# Nanobody design against a Geodermatophilaceae endonuclease domain-containing protein

Target: MRLLLHRSDLPTPTAQHRVLDARGRFVAIVDFAWPERRIALEYDGRWHGEPGQFAKDRARLNRLTAAGWRVLFVTAEDMRDPALLLRRIAAALAW

Starting nanobody, numbered sequentially: QVQLVESGGGLVQAGDSLRLSCAASGRIFGLMDMGWFRQAPGKERERVASIGLDGGIIDYADSVKGRFTISRDNAKRTLYLQMNTLKPEDTAVYYCAALDMVFQEYWGQGTQVTVSS

Structure prediction before any mutation:
């Protein structure tokens, strides 16, 4: 995914970006971000298998959303159509 | 699946106000970012204003800042644009738009706003 974003005409994202809420409290570290637009990408290519991981992931997403971030989870299936993926990211960035 | 219908456009004089409305249908309206875009003849479509799903993140194009106000009423599934101190440069087709959680865009058919000097 990093190479796809780098080779695109999209603005360069920040990797491993620390997201803060309106009070400056830590929310999460996201894989790729455009902080000025509050857009994040997360690559969901692997099963982790940890007990309670689903609940932690849902709570984390809720906090990101409450902080005003748009988060796209990119799957292996999405990577099979990179042109569509890039168009959706470009659309969100134009907002 | 999601339908957006704009209303409130028309012909007005410079300095007048208009209020645009966008009625949205769909189950997940409260989970969508909403926005107003416009396209003047011979120009590219541009963002006018956007508002986050909870109303907390609001952005305006510099050309409308201080004159236009975006708002949403999630209970009524309606997006609004209050346009004050209209200028001839604001003449365009205005589109309501939504962006869902997978970055799919939805667009209305547009409403014409014409500002004569």
């Amino acid at each position: 995914m990093r190479l796809l974003l780098h080779r695109s005409d999209l603005p360069t994202p920040t990797a491993q970006h620390r997201v803060l809420d309106a009070r400056g409290r830590f929310v999460a570290i996201v894989d790729f971000a455009w902080p000025e637009r509050r857009i994040a990408l997360e690559y969901d290519g692997r099963w982790h298998g940890e007990p309670g991981q689903f609940a932690k992931d849902r709570a984390r997403l809720n906090r990101l959303t409450a902080a005003g971030w748009r988060v796209l989870f990119v799957t292996a299936e999405d990577m099979r159509d990179p042109a569509l993926l890039l168009r959706r990211i470009a659309a969100a960035l134009a907002w | 699946q999601v339908q957006l219908v704009e209303s409130g456009g028309g012909l007005v004089q410079a300095g007048d106000s208009l209020r645009l409305s966008c009625a949205a249908s769909g189950r997940i309206f409260g989970l969508m970012d909403m926005g107003w875009f416009r396209q003047a003849p011979g120009k590219e479509r541009e963002r006018v204003a956007s508002i986050g799903l909870d109303g907390g993140i609001i952005d305006y194009a510099d050309s409308v800042k201080g004159r236009f106000t975006i708002s949403r009423d999630n209970a009524k599934r309606t997006l609004y644009l209050q346009m004050n101190t209209l200028k001839p440069e604001d003449t365009a087709v205005y589109y309501c738009a939504a962006l869902d959680m997978v970055f799919q865009e939805y667009w209305g058919q547009g409403t014409q706003v014409t500002v004569s000097s």

All structures and binding outcomes here are computer predictions, not measurements.

## CDR3 and the neighbouring loops

Design 1 combines D33K and F103R. In CDR1, Asp33 forms a salt bridge with the target's Arg70 and touches Trp95. In CDR3, Phe103 lies against the target's Ile39, Arg70, Leu72, Arg88 and Ala92. The predicted effect is strongly negative, and no reliable pose emerges. Both mutations bring positive charge near target arginines, so repulsion is plausible.

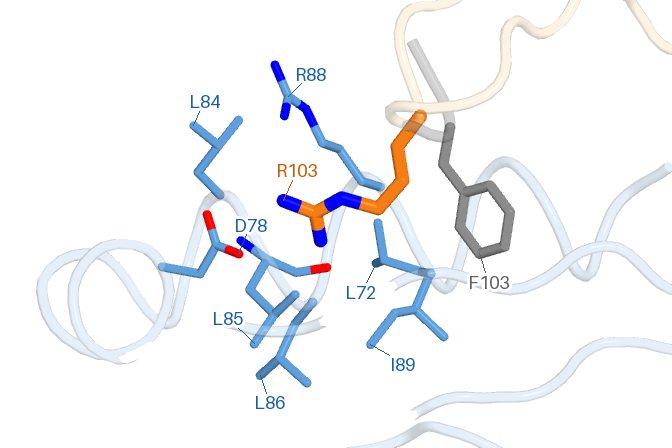
F103R overlaid on the earlier pose near target Leu72, Asp78 and Arg88, with the old side chain gray, the new one orange and the target blue. The close-ups each come from a single predicted structure, whose polar contacts are dashed; the text goes by what most predictions agree on, which may be fewer bonds.

Design 2 pairs F103Y with Q104A, removing a CDR3 hydrogen bond to the target's Arg88. This is expected to hurt badly, and the binding mode becomes uncertain. Tyrosine's hydroxyl may suit the largely nonpolar Phe103 site poorly.

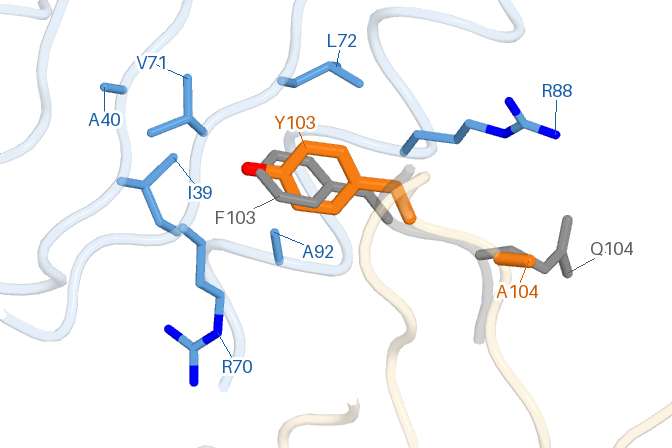
F103Y and Q104A overlaid on the earlier pose, with target Ile39, Leu72 and Arg88.

Design 3 makes A98W and E105W in CDR3. Ala98 grazes the target's Trp95, while Glu105 hydrogen-bonds to it and rests on Ala91. Predicted binding falls sharply, with no dependable pose. There may be too little room for the added rings.

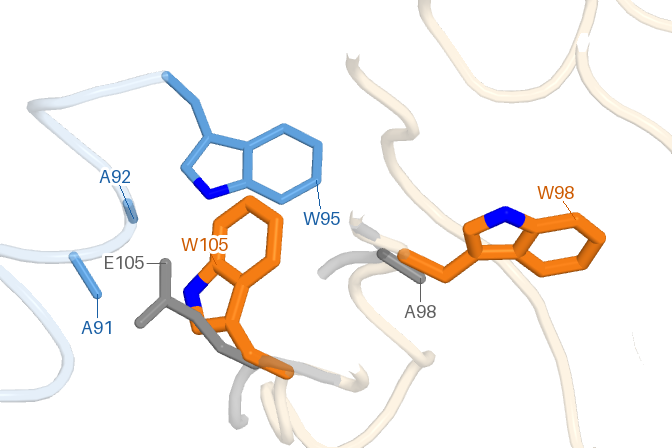
E105W and A98W overlaid on the earlier pose, with target Ala91, Ala92 and Trp95.

Design 4 tries F103Y with D54N, at a CDR2 position lacking steady target contact. The predicted effect is negative and the placement uncertain. F103Y is common to this loss and design 2's, making it the likelier cause, though it is never tested alone.

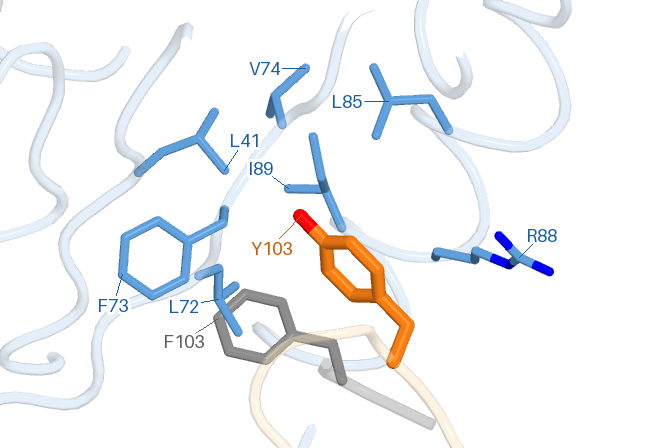
F103Y with target Leu72, Arg88 and Ile89.

Design 5 introduces S50F and L99V. Ser50 in CDR2 brushes the target's Trp95, and Leu99 in CDR3 packs against Ala92 and Trp95. The pair is expected to hurt considerably and gives no trustworthy pose. Phenylalanine may crowd the tryptophan, or valine may fall short of it.

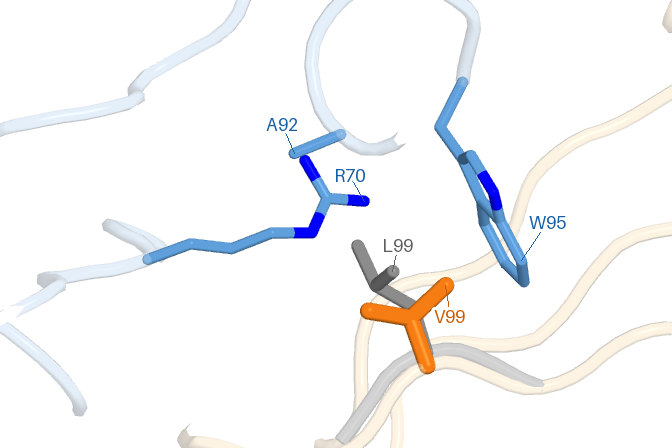
L99V overlaid on the earlier pose, with target Arg70, Ala92 and Trp95.

Design 6 carries M101F and F103T in CDR3, where Met101 lightly touches the target's Val71 and Leu72 and Phe103 covers the adjoining patch. The predicted effect is very negative, leaving the pose unresolved. Threonine is probably too small and polar to replace the ring.

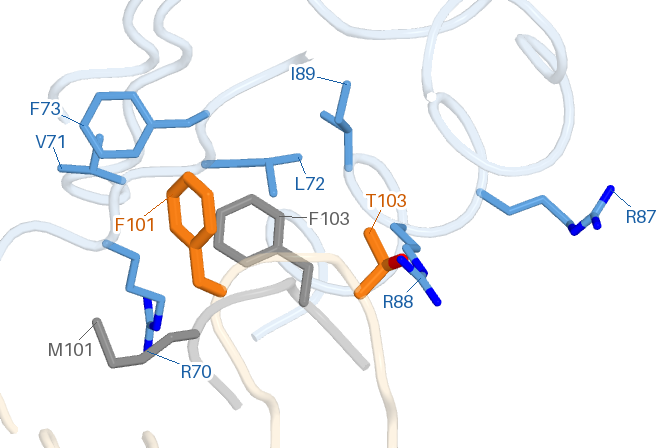
F103T and M101F overlaid on the earlier pose, with target Val71, Leu72 and Arg88.

Design 7 makes D59M in CDR2 and V102Q in CDR3. Asp59 has no steady partner, and Val102 just reaches the target's Leu72 and Arg88. The mutations are expected to hurt, and no convincing pose appears. Such sparse original contacts do not explain the loss.

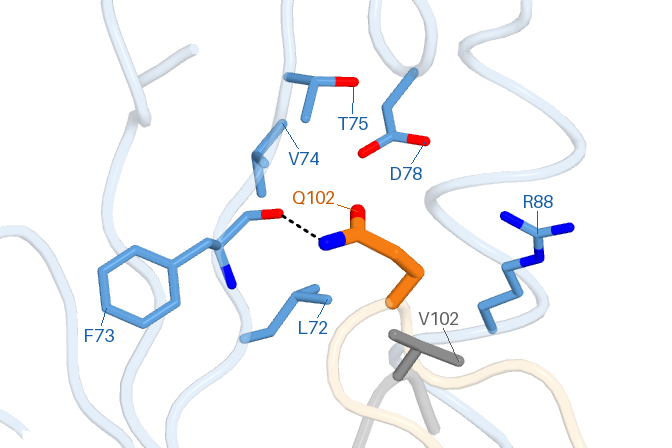
V102Q with target Leu72, Asp78 and Arg88.

Design 8 combines I57L and M101L. Ile57 in CDR2 sits on the target's Gly68, and Met101 skims Val71 and Leu72. Predicted binding drops steeply and the pose is unreliable. The contacts offer no clear reason, since both swaps are conservative.

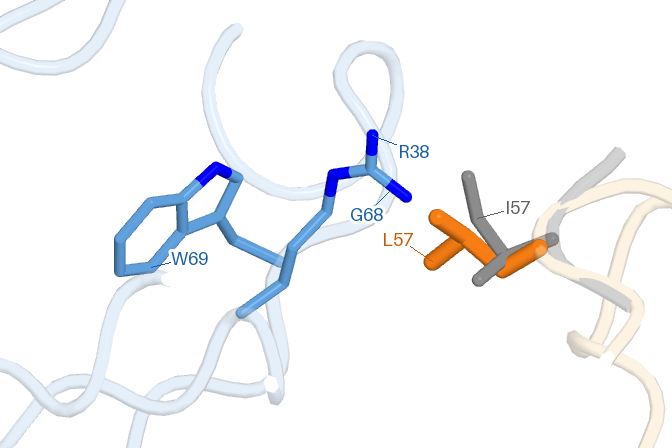
I57L overlaid on the earlier pose, with target Arg38, Gly68 and Trp69.

## The edges facing target Thr65 to Asp78, and the Trp95 site

Design 9 introduces M32Q in CDR1 and G52M in CDR2, neither position having a steady target contact. The predicted effect is positive, and this becomes the working design. Met52 packs against the target's Gly68 and Gln32 grazes Arg70 and Val71, although the binder's Gln104 loses its hydrogen bond to Arg88. Added contact at the edge probably outweighs that loss.

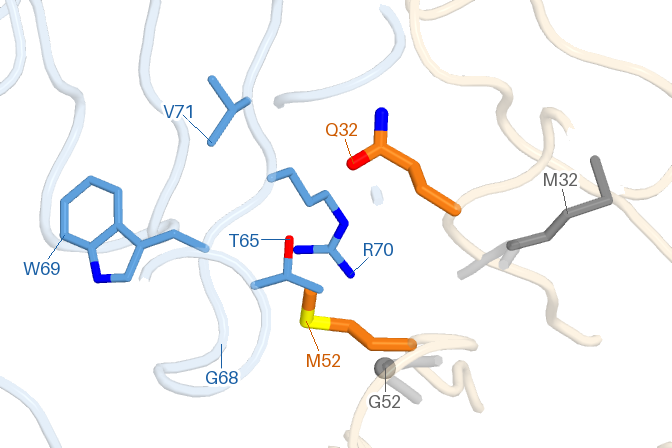
G52M and M32Q with target Gly68, Arg70 and Val71.

Design 10 makes S50W and L99I, both at positions that now pack against the target's Trp95. This is expected to hurt greatly, and no pose can be trusted. As in design 5, the cause could be bulk at 50, branching close to the backbone at 99, or both.

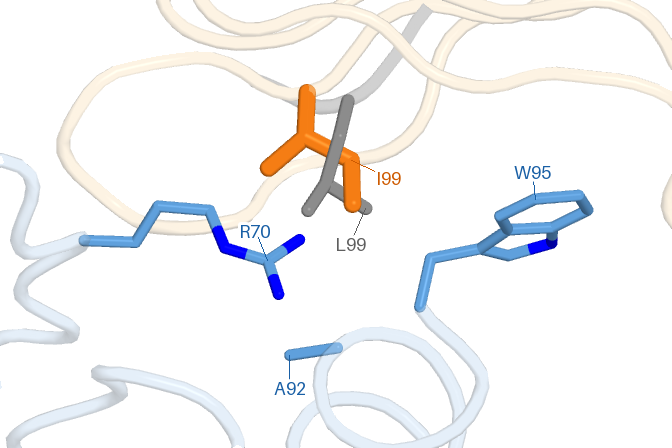
L99I with target Arg70, Ala92 and Trp95.

Design 11 pairs D54L with V102R. Asp54 brushes the target's Thr65, and Val102 now rests on Leu72 and Arg88. The pair is expected to help, and both join the working design. Leu54 packs against Thr65. Arg102 keeps the Leu72 contact, hydrogen-bonds to the target's Phe73 backbone and forms a salt bridge with Asp78. These gains apparently outweigh its closeness to the positively charged Arg88.

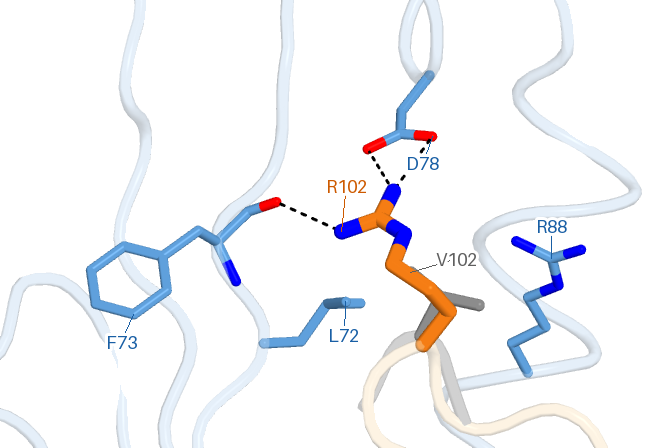
V102R with target Leu72, Phe73, Asp78 and Arg88.

## The rim around target Ala91, Ala92 and Trp95

Design 12 carries A97P and E105Y in CDR3. Ala97 packs against the target's Trp95, and Glu105 contacts Ala91 and hydrogen-bonds to Trp95. The predicted effect is strongly negative. Both new residues touch Trp95, but Tyr105 hydrogen-bonds to the Ala91 backbone instead. Despite gains elsewhere, the binder's Arg47, Leu99 and Arg102 lose packing on Trp95, Ala92 and Leu72 respectively. Proline's rigidity may shift the loop.

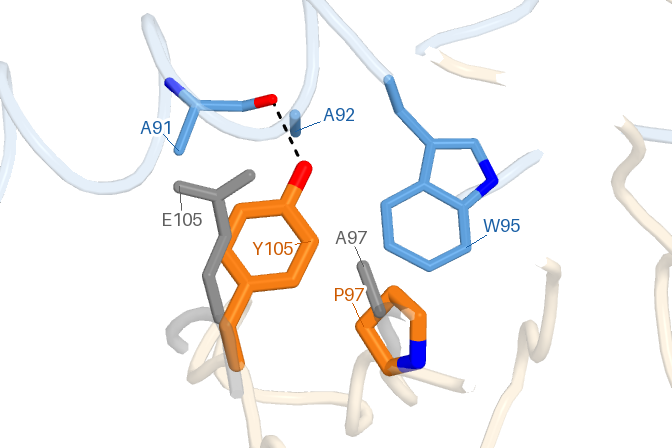
E105Y and A97P with target Ala91, Ala92 and Trp95.

Design 13 tries E105Y with L99M, replacing the leucine that lies on the target's Ala92 and Trp95. This is expected to hurt. Met99 keeps those contacts and reaches Arg70, while Tyr105 bonds to the Ala91 backbone and covers Ala91, Ala92 and Trp95. The extra packing may not repay the loss of glutamate's charge and hydrogen bond.

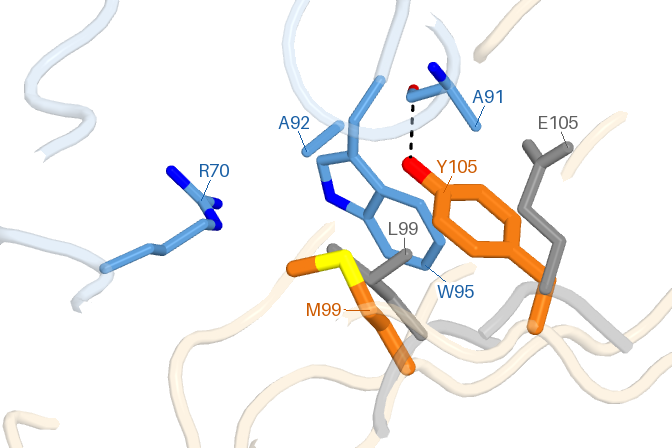
E105Y and L99M with target Arg70, Ala91, Ala92 and Trp95.

Design 14 changes the same two residues, using L99M and E105H. The predicted effect is neutral, so neither is kept. Met99 makes the same contacts, and His105 also bonds to the Ala91 backbone, while the binder's Arg47 and Ser50 lose their packing on Trp95. Only position 105 differs from design 13, so histidine fares better than tyrosine there, perhaps because it is smaller.

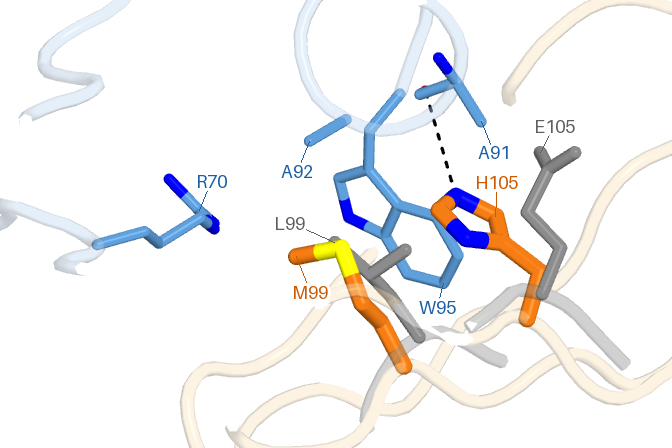
L99M and E105H with target Arg70, Ala91, Ala92 and Trp95.

## Around target Arg70 and the CDR2 edge

Design 15 combines D33I and M101Y. Asp33 holds the salt bridge to the target's Arg70, and Met101 skims Leu61, Val71 and Leu72. Predicted binding is about unchanged, and the working design stands. Ile33 still packs against Arg70 and Trp95, Tyr101 rests on Leu61, and the binder's Met52 leaves Gly68. Either the salt bridge is dispensable or new packing offsets its loss.

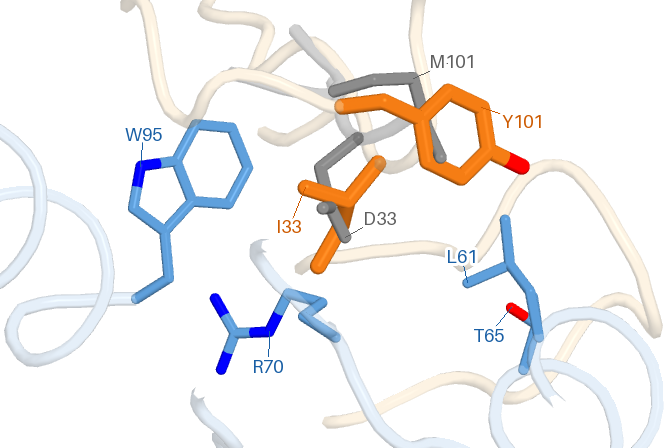
D33I and M101Y with target Leu61, Arg70 and Trp95.

Design 16 makes L99S and F103L, shrinking the residues over the target's Trp95 and Leu72 patches. A large negative effect is predicted. Ser99 hydrogen-bonds to Arg70 and touches Trp95 but loses Ala92. Leu103 contacts Leu72, Arg88 and Ile89, giving up Ile39, Arg70, Val71 and Ala92. New polar contacts probably cannot replace the lost hydrophobic cover.

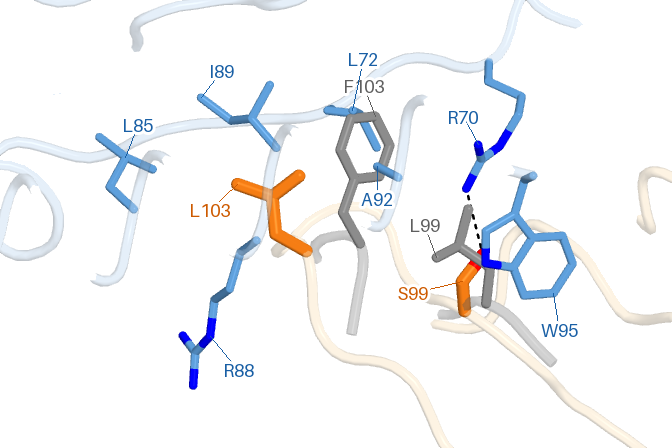
F103L and L99S with target Arg70, Leu72, Ile89, Ala92 and Trp95.

Design 17 introduces I57T and A98S. Ile57 now only grazes the target's Ala66 and Gly68, as Ala98 does Trp95. The pair is expected to make little difference and is not kept. Thr57 brushes Arg38 and Gly68, and Ser98 brushes Trp95, so these light contacts seem to tolerate small polar groups.

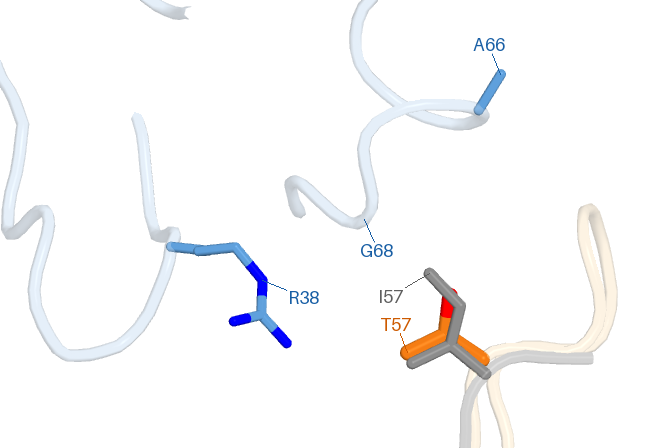
I57T with target Arg38, Ala66 and Gly68.

Design 18 pairs G55A with L99M. Gly55 in CDR2 has no steady contact, while Leu99 lies against the target's Ala92 and Trp95. The predicted effect is positive, and both enter the working design. Met99 retains those partners and Ala55 just reaches Thr65. Flexible methionine may fit more closely, or alanine may steady CDR2, but neither is tested alone.

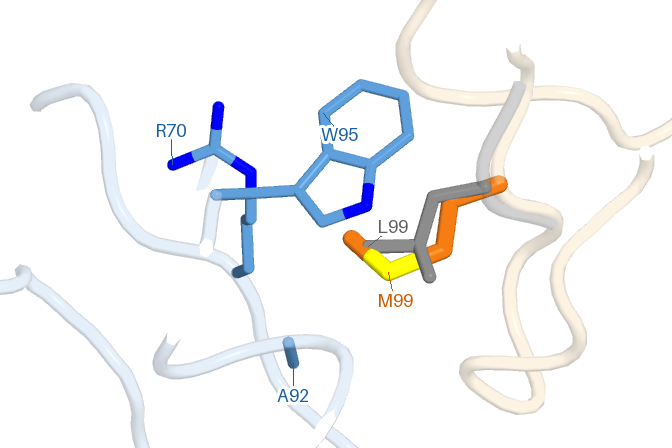
L99M with target Arg70, Ala92 and Trp95.

## What the target wants from a binder

Design 18 is the best overall, carrying M32Q, G52M, D54L, G55A, L99M and V102R. It is predicted to bind far better than the start, with a confidently modelled interface.

Final sequence: QVQLVESGGGLVQAGDSLRLSCAASGRIFGLQDMGWFRQAPGKERERVASIMLLAGIIDYADSVKGRFTISRDNAKRTLYLQMNTLKPEDTAVYYCAAMDMRFQEYWGQGTQVTVSS

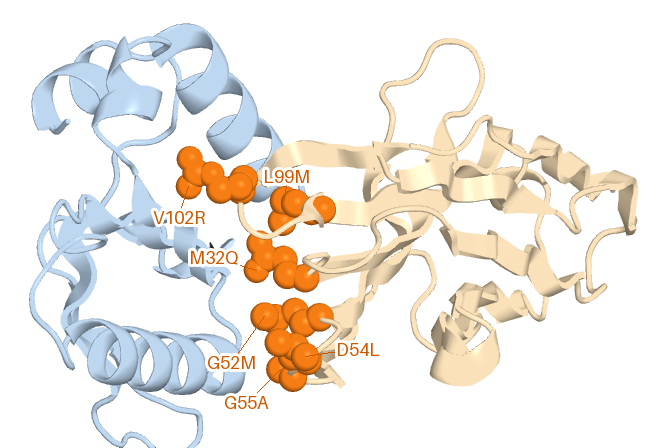
The final complex, with the target pale blue, the binder pale orange and the mutated side chains as orange spheres.

The predictions favor close packing around the target's Trp95, supplied by the binder's Asp33, Ser50, Ala97 and Met99 and the framework residues Phe37 and Arg47. Position 99 appears to suit methionine or leucine, and positions 50 and 98 small side chains. Glu105 hydrogen-bonds to Trp95, and histidine is a tolerable alternative alongside Met99.

The target's patch around Ile39, Leu72 and Ala92 favors phenylalanine at binder position 103, since every design replacing it fares worse. Beside it, Arg102 reaches the target's Asp78 and Phe73 backbone, and Gln104 again bonds to Arg88. Asp33 complements the target's Arg70, though that salt bridge may be replaceable. Nonpolar side chains at binder positions 52, 54 and 55 accompany predicted gains along the target's Thr65 to Gly68 edge.

The predictions argue against large rings at binder positions 50 and 98, tyrosine or tryptophan at 105, proline at 97, valine, isoleucine or serine at 99, and positive charge at 33 or 103. Because the mutations come in pairs, these preferences are largely inferred.